The target is a cytochrome c oxidase subunit from Ditrysia, the group that includes most moths and butterflies. The site spans helices and adjoining loops, where aromatic side chains lie among charged ones.

Target sequence: MPEMIKSPADIKTAPFDPRFPNQNQTRYCYSSYLDFHRCQKVRGEKYEPCYYFQRCFKSLCPNEWVEKWDSQRAEGTFAGRI

Starting nanobody sequence: QVQLQESGGGLVQAGGSLRLSCAASEHNSIIIAIGWFRQAPGKEREFVAAINLMNRSTYYADSVKGRFTISRDNAKRTQYLQMSSLKPEDTAVYYCAAEVMEIYYDDFETETYWGQGTQVTVSS

Here is the predicted structure of the unmutated complex.
């Protein structure tokens, strides 16, 4: 049963298209979240330039995603590299 | 893994309404987008509606605009497709879908998860 389920592709109705959301925004949300915490690990929590990344991910990421990732980091289950 | 369960399908007369539900299992993953697709006998599966969970934008196929509404209850992890002014050509198996973020160290990949489908039959 080799049924590969795919989005309807190419009548210019690319309706389940990663542009909707824009995949670039999703990747920037995630990379900014990582960069903030990586910056703090290296430079400490009082290092002001790290907070540029926090402003980025707070503007881009849904609060629910950030809350889930924060909980995962606290529990040691976050899959991202920090 | 995200598991999706559709419900609410059935038989309805033309002009009628029906509400489909899709519940997601408890999971540790981020759902980026949710949507509905349908497949009628002898036809290719086609897009019906989607909602972008990053920015809440909604999208509809031209054939259903103005008649169908997608929505989501985040607390219940459930999405809905409200179908109104149904036509016999809306007869199909309706599938719920979710685009999920799969985190891998410095990056992520996306993967689509599908429900089992629910039959909608619109009689003339």
């Amino acid at each position: 049963m080799p049924e590969m389920i795919k989005s309807p592709a190419d009548i210019k109705t690319a309706p389940f298209d990663p542009r909707f959301p824009n995949q670039n925004q999703t990747r920037y949300c995630y990379s900014s979240y990582l960069d903030f915490h990586r910056c703090q690990k290296v430079r400490g929590e009082k290092y002001e330039p790290c907070y540029y990344f926090q402003r980025c991910f707070k503007s881009l990421c849904p609060n629910e995603w950030v809350e889930k990732w924060d909980s995962q980091r606290a529990e040691g289950t976050f899959a991202g590299r920090i | 893994q995200v598991q999706l369960q559709e419900s609410g399908g059935g038989l309805v007369q033309a002009g009628g309404s029906l509400r489909l539900s899709c519940a997601a299992s408890e999971h540790n993953s981020i759902i980026i987008a949710i949507g509905w697709f349908r497949q009628a006998p002898g036809k290719e599966r086609e897009f019906v509606a989607a909602i972008n969970l990053m920015n809440r934008s909604t999208y509809y196929a031209d054939s259903v605009k103005g008649r169908f509404t997608i929505s989501r209850d985040n607390a219940k992890r459930t999405q809905y497709l409200q179908m109104s002014s149904l036509k016999p050509e809306d007869t199909a198996v309706y599938y719920c879908a979710a685009e999920v973020m799969e985190i891998y160290y410095d990056d992520f990949e996306t993967e689509t998860y599908w429900g089992q489908g629910t039959q909608v039959t619109v009689s003339s």

Numbering is sequential along each chain and follows no antibody scheme. All structures here are computer models, and all binding effects are predicted from them rather than measured.

Q: Binder Y105, in CDR3, rests against target R81, and their backbones share a hydrogen bond. Is the Y105→G mutant likely to gain or lose affinity?

A: It is predicted to gain affinity and becomes the current lead, on which further mutations are made. G105 keeps the backbone bond to target R81 and adds one from its backbone to target Y30, while binder E99 loses contact with target F16. Glycine's flexibility may let the loop settle into a better hydrogen-bonding position.

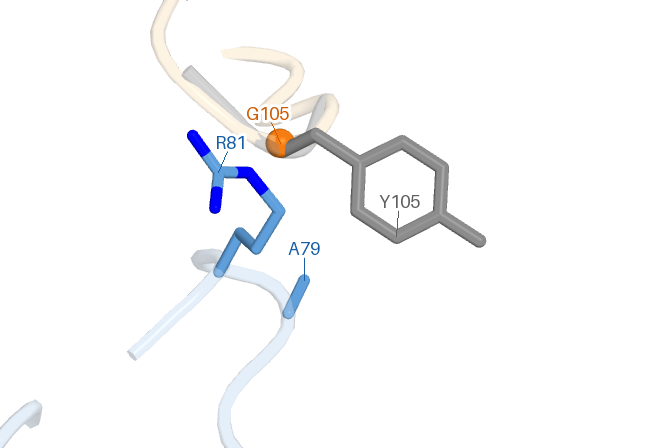
Y105→G beside target A79 and R81, with the old binder laid onto the new pose, the old residue gray, the new one orange and the target's residues blue. Here and below, any dashes link polar atoms that lie close in one sampled model; the text counts only contacts that most of the models share.

Q: Binder E99, in CDR3, now lies against target F20. Would the E99→L mutant be preferred over the current lead?

A: No, the lead is predicted to bind far better. The mutant finds no reliable pose, so its contacts cannot tell us why. This position may need a polar group despite its aromatic neighbour.

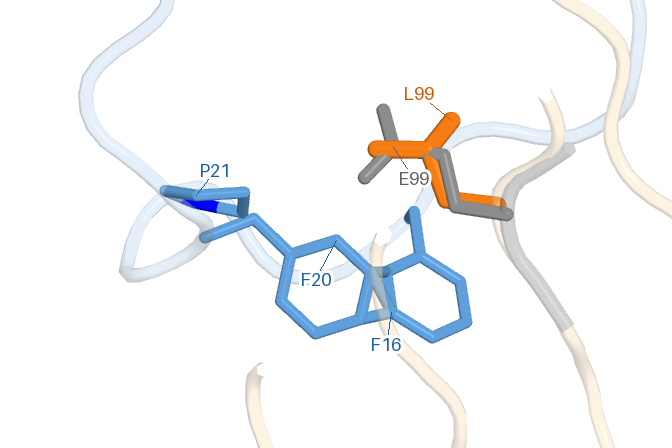
E99→L laid onto the earlier pose, with target F16, F20 and P21.

Q: Binder I30, in CDR1, touches target W65, K68 and W69, while A97, in CDR3, has no steady partner. Could you check whether I30→W/A97→V gives the target a stronger partner?

A: It gives a much weaker one in the model. W30 also reaches target Q72 and V97 meets target F16, but binder N28 and S29 lose backbone hydrogen bonds, and D106 loses its salt bridge to target R81. Added bulk may strain the fit, though neither mutation can be blamed alone.

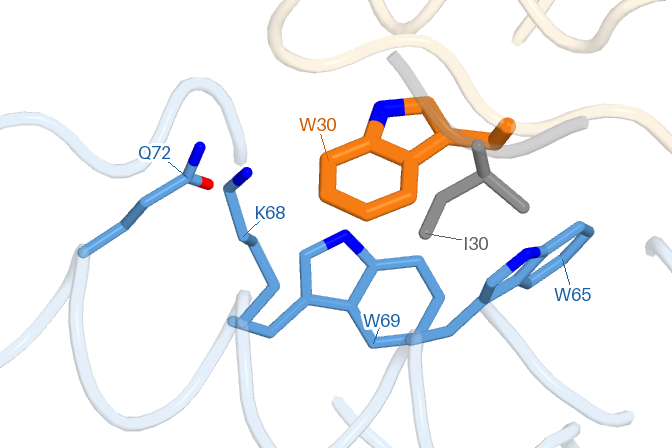
I30→W with target W65, K68, W69 and Q72.

Q: Binder I103, in CDR3, sits against target Y30 and A79. Does I103→L weaken binding?

A: Yes, predicted binding falls sharply. Leucine touches the same residues, but the pose shifts and binder F47 leaves target R19. The site seems to favor isoleucine's particular shape, branched close to the backbone.

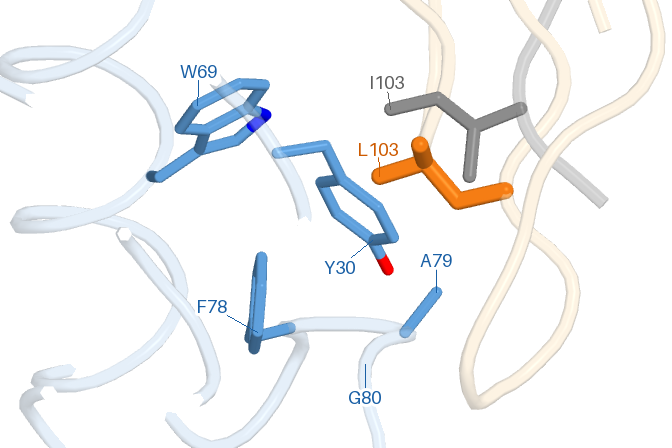
I103→L with target Y30, W69, F78, A79 and G80.

Q: Binder I103 still meets target Y30 and A79, whereas E111, also in CDR3, makes no lasting contact. In the model, does I103→K/E111→S tighten or loosen the complex?

A: It loosens the modelled complex greatly, leaving no dependable pose. Burying a charge among nonpolar groups is a plausible cause, although E111→S may contribute.

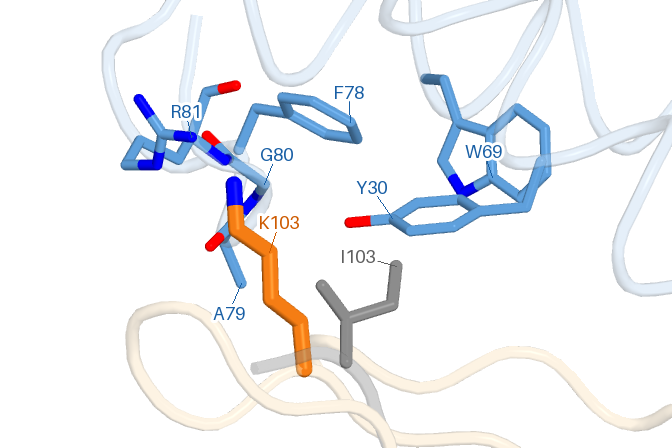
I103→K laid onto the earlier pose, with target residues including Y30, W69, A79 and R81.

Q: In the binder's CDR3, E99 touches target F20, and D106 forms salt bridges with target R38 and R81. Would swapping the current lead for E99→P/D106→L improve our hit?

A: No, it is a predicted setback. P99 touches target F16 and F20, and L106 lies against both arginines but cannot pair with their charges. The lost salt bridges may be responsible, as may proline's constraint on the backbone.

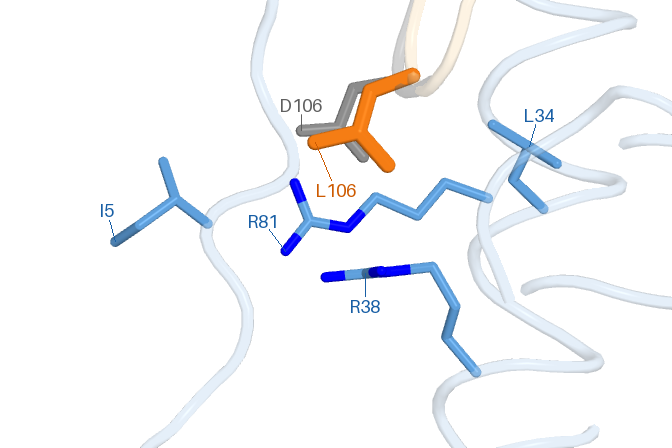
D106→L with target I5, L34, R38 and R81.

Q: Binder M54, in CDR2, nestles among target Q25, T26, P62 and W65. Is M54→Y likely to gain or lose affinity?

A: It is expected to lose affinity. The nanobody adopts a different pose, with Y54 hydrogen-bonding to target E48 and R55 and touching target Y51 and Y52. A rigid ring probably fits poorly where flexible methionine sat.

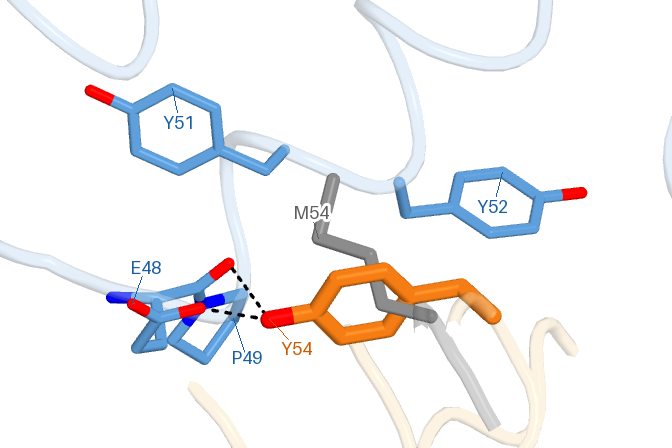
M54→Y with target E48, P49, Y51 and Y52, the old binder laid onto the new pose.

Q: Binder F108, in CDR3, covers target T26, R27 and Y30, and its backbone bonds to R27; binder A97 has no steady contact. Would A97→V/F108→M be preferred over the current lead?

A: No, the lead binds far better in the prediction. M108 keeps the contacts with target R27 and Y30 but loses T26, V97 gains no stable partner, and binder N28 loses its backbone bond to target Q72. The missing ring may matter, but A97→V also appeared in an earlier large loss and could be at fault.

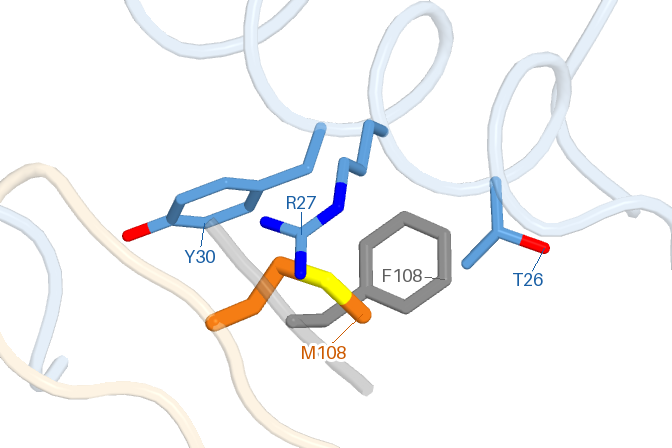
F108→M with target T26, R27 and Y30.

Q: Return to binder M54, among target Q25, T26, P62 and W65. Does M54→I give the target a stronger partner than the current lead?

A: No, the model gives a weaker one. The pose shifts, and I54 touches target P21 and W65 while giving up Q25, T26 and P62. Together with the tyrosine result, this suggests that the recess suits a long, unbranched side chain.

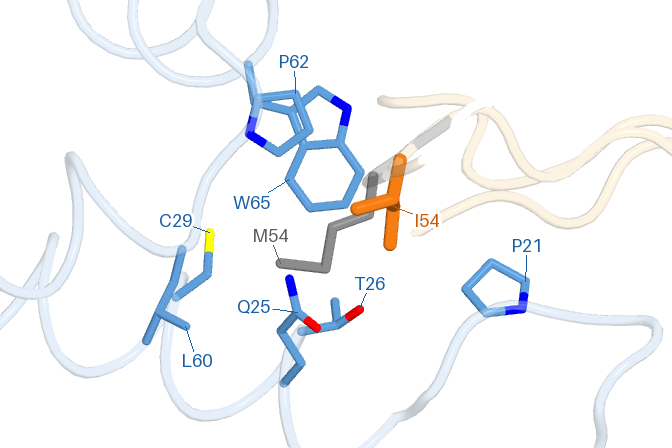
M54→I with target residues including P21, Q25, T26, P62 and W65.

Q: Binder I30 leans on target W65, K68 and W69, and binder N52, in CDR2, on target P21. Does I30→V/N52→M weaken binding?

A: No, it strengthens predicted binding, and both mutations join the current lead. V30 keeps the same partners, while M52 only grazes target N22. Binder I31 gains a backbone bond to target W65, and binder A33 and E99 meet target F16, although binder S29, I32 and F47 lose contacts. CDR1 may sit more comfortably, but the credit cannot be divided between the mutations.

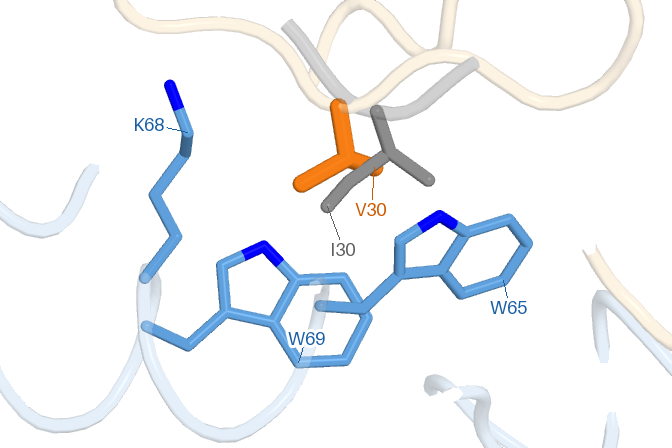
I30→V with target W65, K68 and W69.

Q: Binder E99 now rests on target F16, which binder I34, in CDR1, only brushes. In the model, does I34→L/E99→K tighten or loosen the complex?

A: It loosens the modelled complex. L34 remains marginal, K99 touches target F16 and F20, and binder E26 comes close to target E64. Repulsion between those glutamates or the charge reversal at 99 could be costly, and I34→L may also play a part.

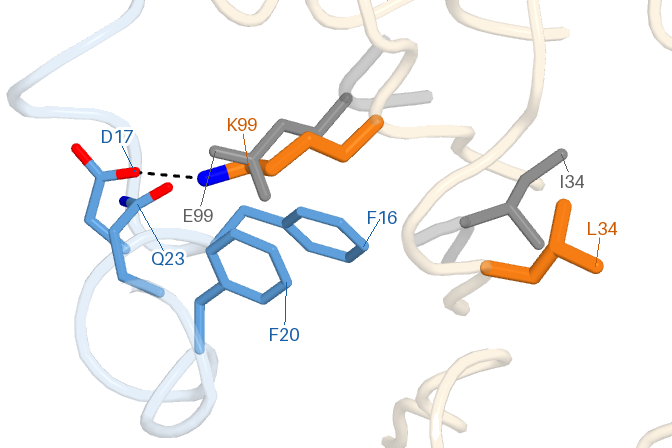
I34→L/E99→K with target F16, D17, F20 and Q23.

Q: Binder A98, at the base of CDR3, scarcely reaches target F16. Would swapping the current lead for A98→K improve our hit?

A: Yes, it is a predicted improvement and becomes the current lead. K98 itself still only skims target F16, but binder L53 now meets target E64 and binder T112 meets F16, while binder R45 leaves target P8. The benefit is probably indirect, and the contacts do not settle its cause.

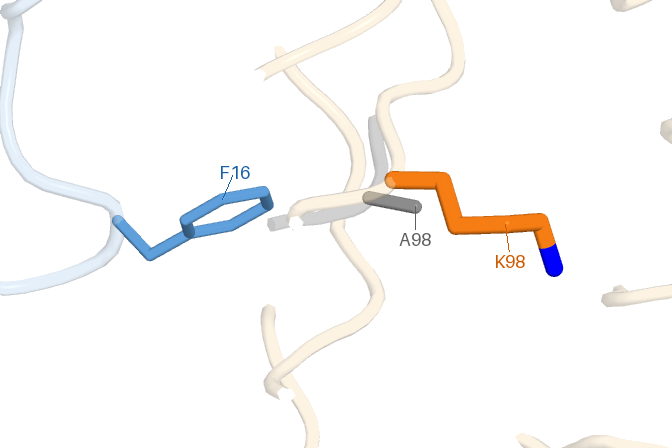
A98→K with target F16.

Q: Binder E99 still lies on target F16, with binder I34 at the fringe of that ring. Is I34→V/E99→Q likely to gain or lose affinity?

A: Likely neither; predicted affinity holds, and the lead stays. Both new residues reproduce the old contacts. Glutamine resembles glutamate in shape and polarity, so the negative charge at 99 appears dispensable, at least alongside V34.

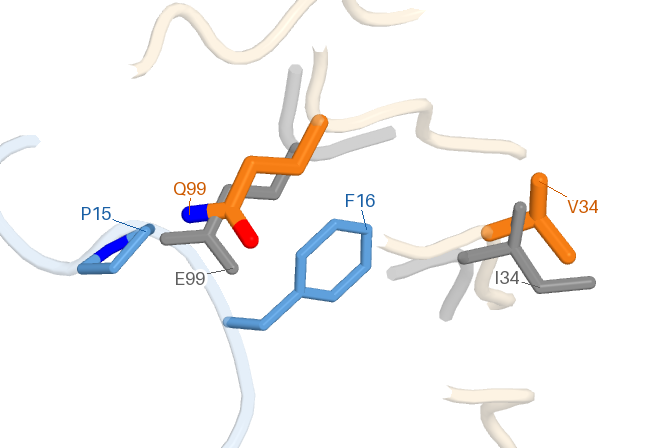
I34→V/E99→Q with target P15 and F16.

Q: Binder T112, in CDR3, touches target F16. Would T112→D be preferred over the current lead?

A: No, neither is predicted to bind better, so T112 remains. The pose shifts and D112 just reaches target S7. Binder A33, F37 and A97 leave target F16, and F37 moves onto target I5, K6 and S7. The new contacts may offset the lost ones.

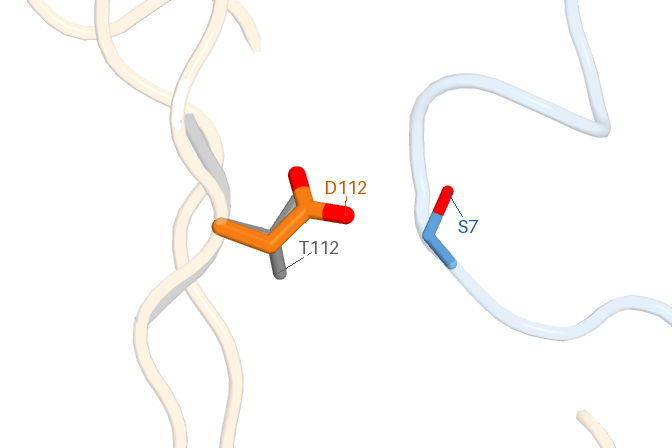
T112→D with target S7, the old binder laid onto the new pose.

Q: Binder G35, in CDR1, makes only glancing contact with target F16. Could G35→L give the target a stronger partner?

A: No, it is predicted to give a much weaker one. L35 finds no steady partner, the pose shifts, binder A33 and F37 lose target F16, and binder L53 loses target E64. Leucine probably fills space that glycine leaves open for the target's ring.

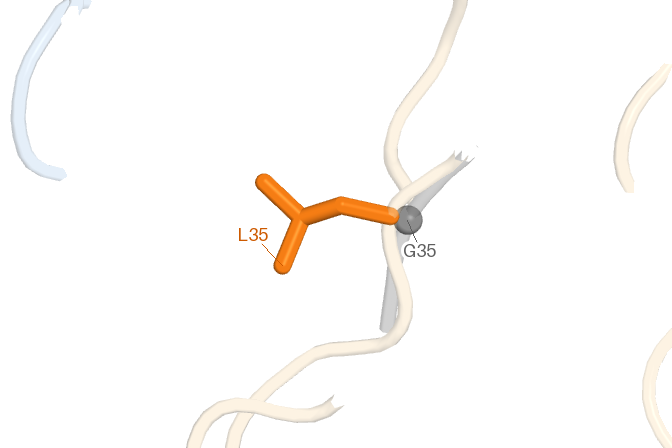
G35→L with the old binder laid onto the new pose and no target residue near enough to draw.

Q: Binder F108 spans target T26, R27 and Y30, with a backbone bond to R27. Does F108→Y weaken binding?

A: No, predicted binding looks unaffected, and the lead keeps F108. Y108 touches the same residues and hydrogen-bonds to the backbone of target R27, while binder L53 loses target E64. Either aromatic ring seems to suit this surface.

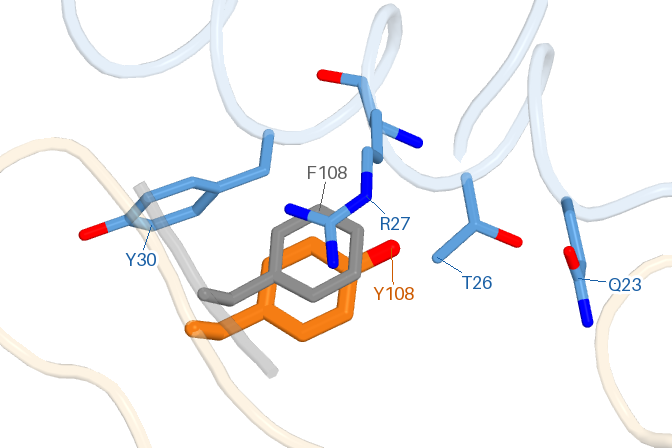
F108→Y with target Q23, T26, R27 and Y30.

The best design overall carries I30→V/N52→M/A98→K/Y105→G and is predicted to bind far better than the starting nanobody, with a confidently modelled interface.

Final sequence: QVQLQESGGGLVQAGGSLRLSCAASEHNSVIIAIGWFRQAPGKEREFVAAIMLMNRSTYYADSVKGRFTISRDNAKRTQYLQMSSLKPEDTAVYYCAKEVMEIYGDDFETETYWGQGTQVTVSS

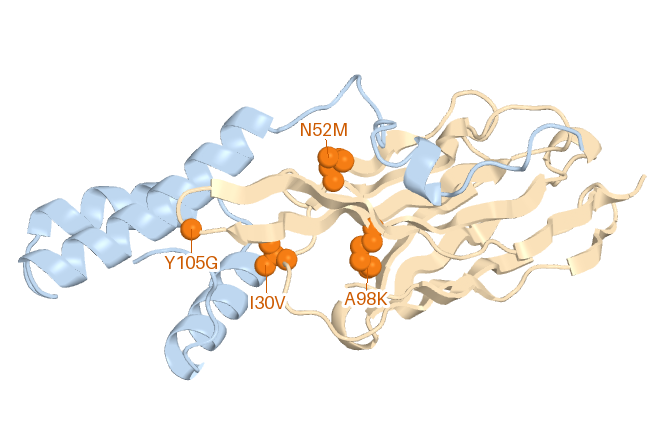
The whole final complex, with the target pale blue, the binder pale orange and the side chains that differ from the start as orange spheres.

The predictions favor a binder that fits closely around this target's aromatic residues. In CDR3, that means isoleucine at 103 against target Y30, W69 and A79, glycine at 105 for backbone hydrogen bonds, and phenylalanine or tyrosine at 108. Binder D106 pairs with target R38 and R81. Binder D107 pairs with target R27 and binder M101 covers target W65 and W69, though neither was varied.

Elsewhere, the models favor flexible methionine at binder 54, compact valine at 30 together with methionine at 52, and lysine at 98. Around target F16, they favor glycine at binder 35, apparently leaving room for the ring beside binder A33 and F37, and a polar glutamate or glutamine at 99.

The clearest things to avoid in the binder are leucine at 35, 99 or 103, and tyrosine or isoleucine at 54. Tryptophan at 30, valine at 97, proline or lysine at 99, lysine at 103, leucine at 106 and methionine at 108 also accompany predicted losses, but each was tried only alongside another mutation.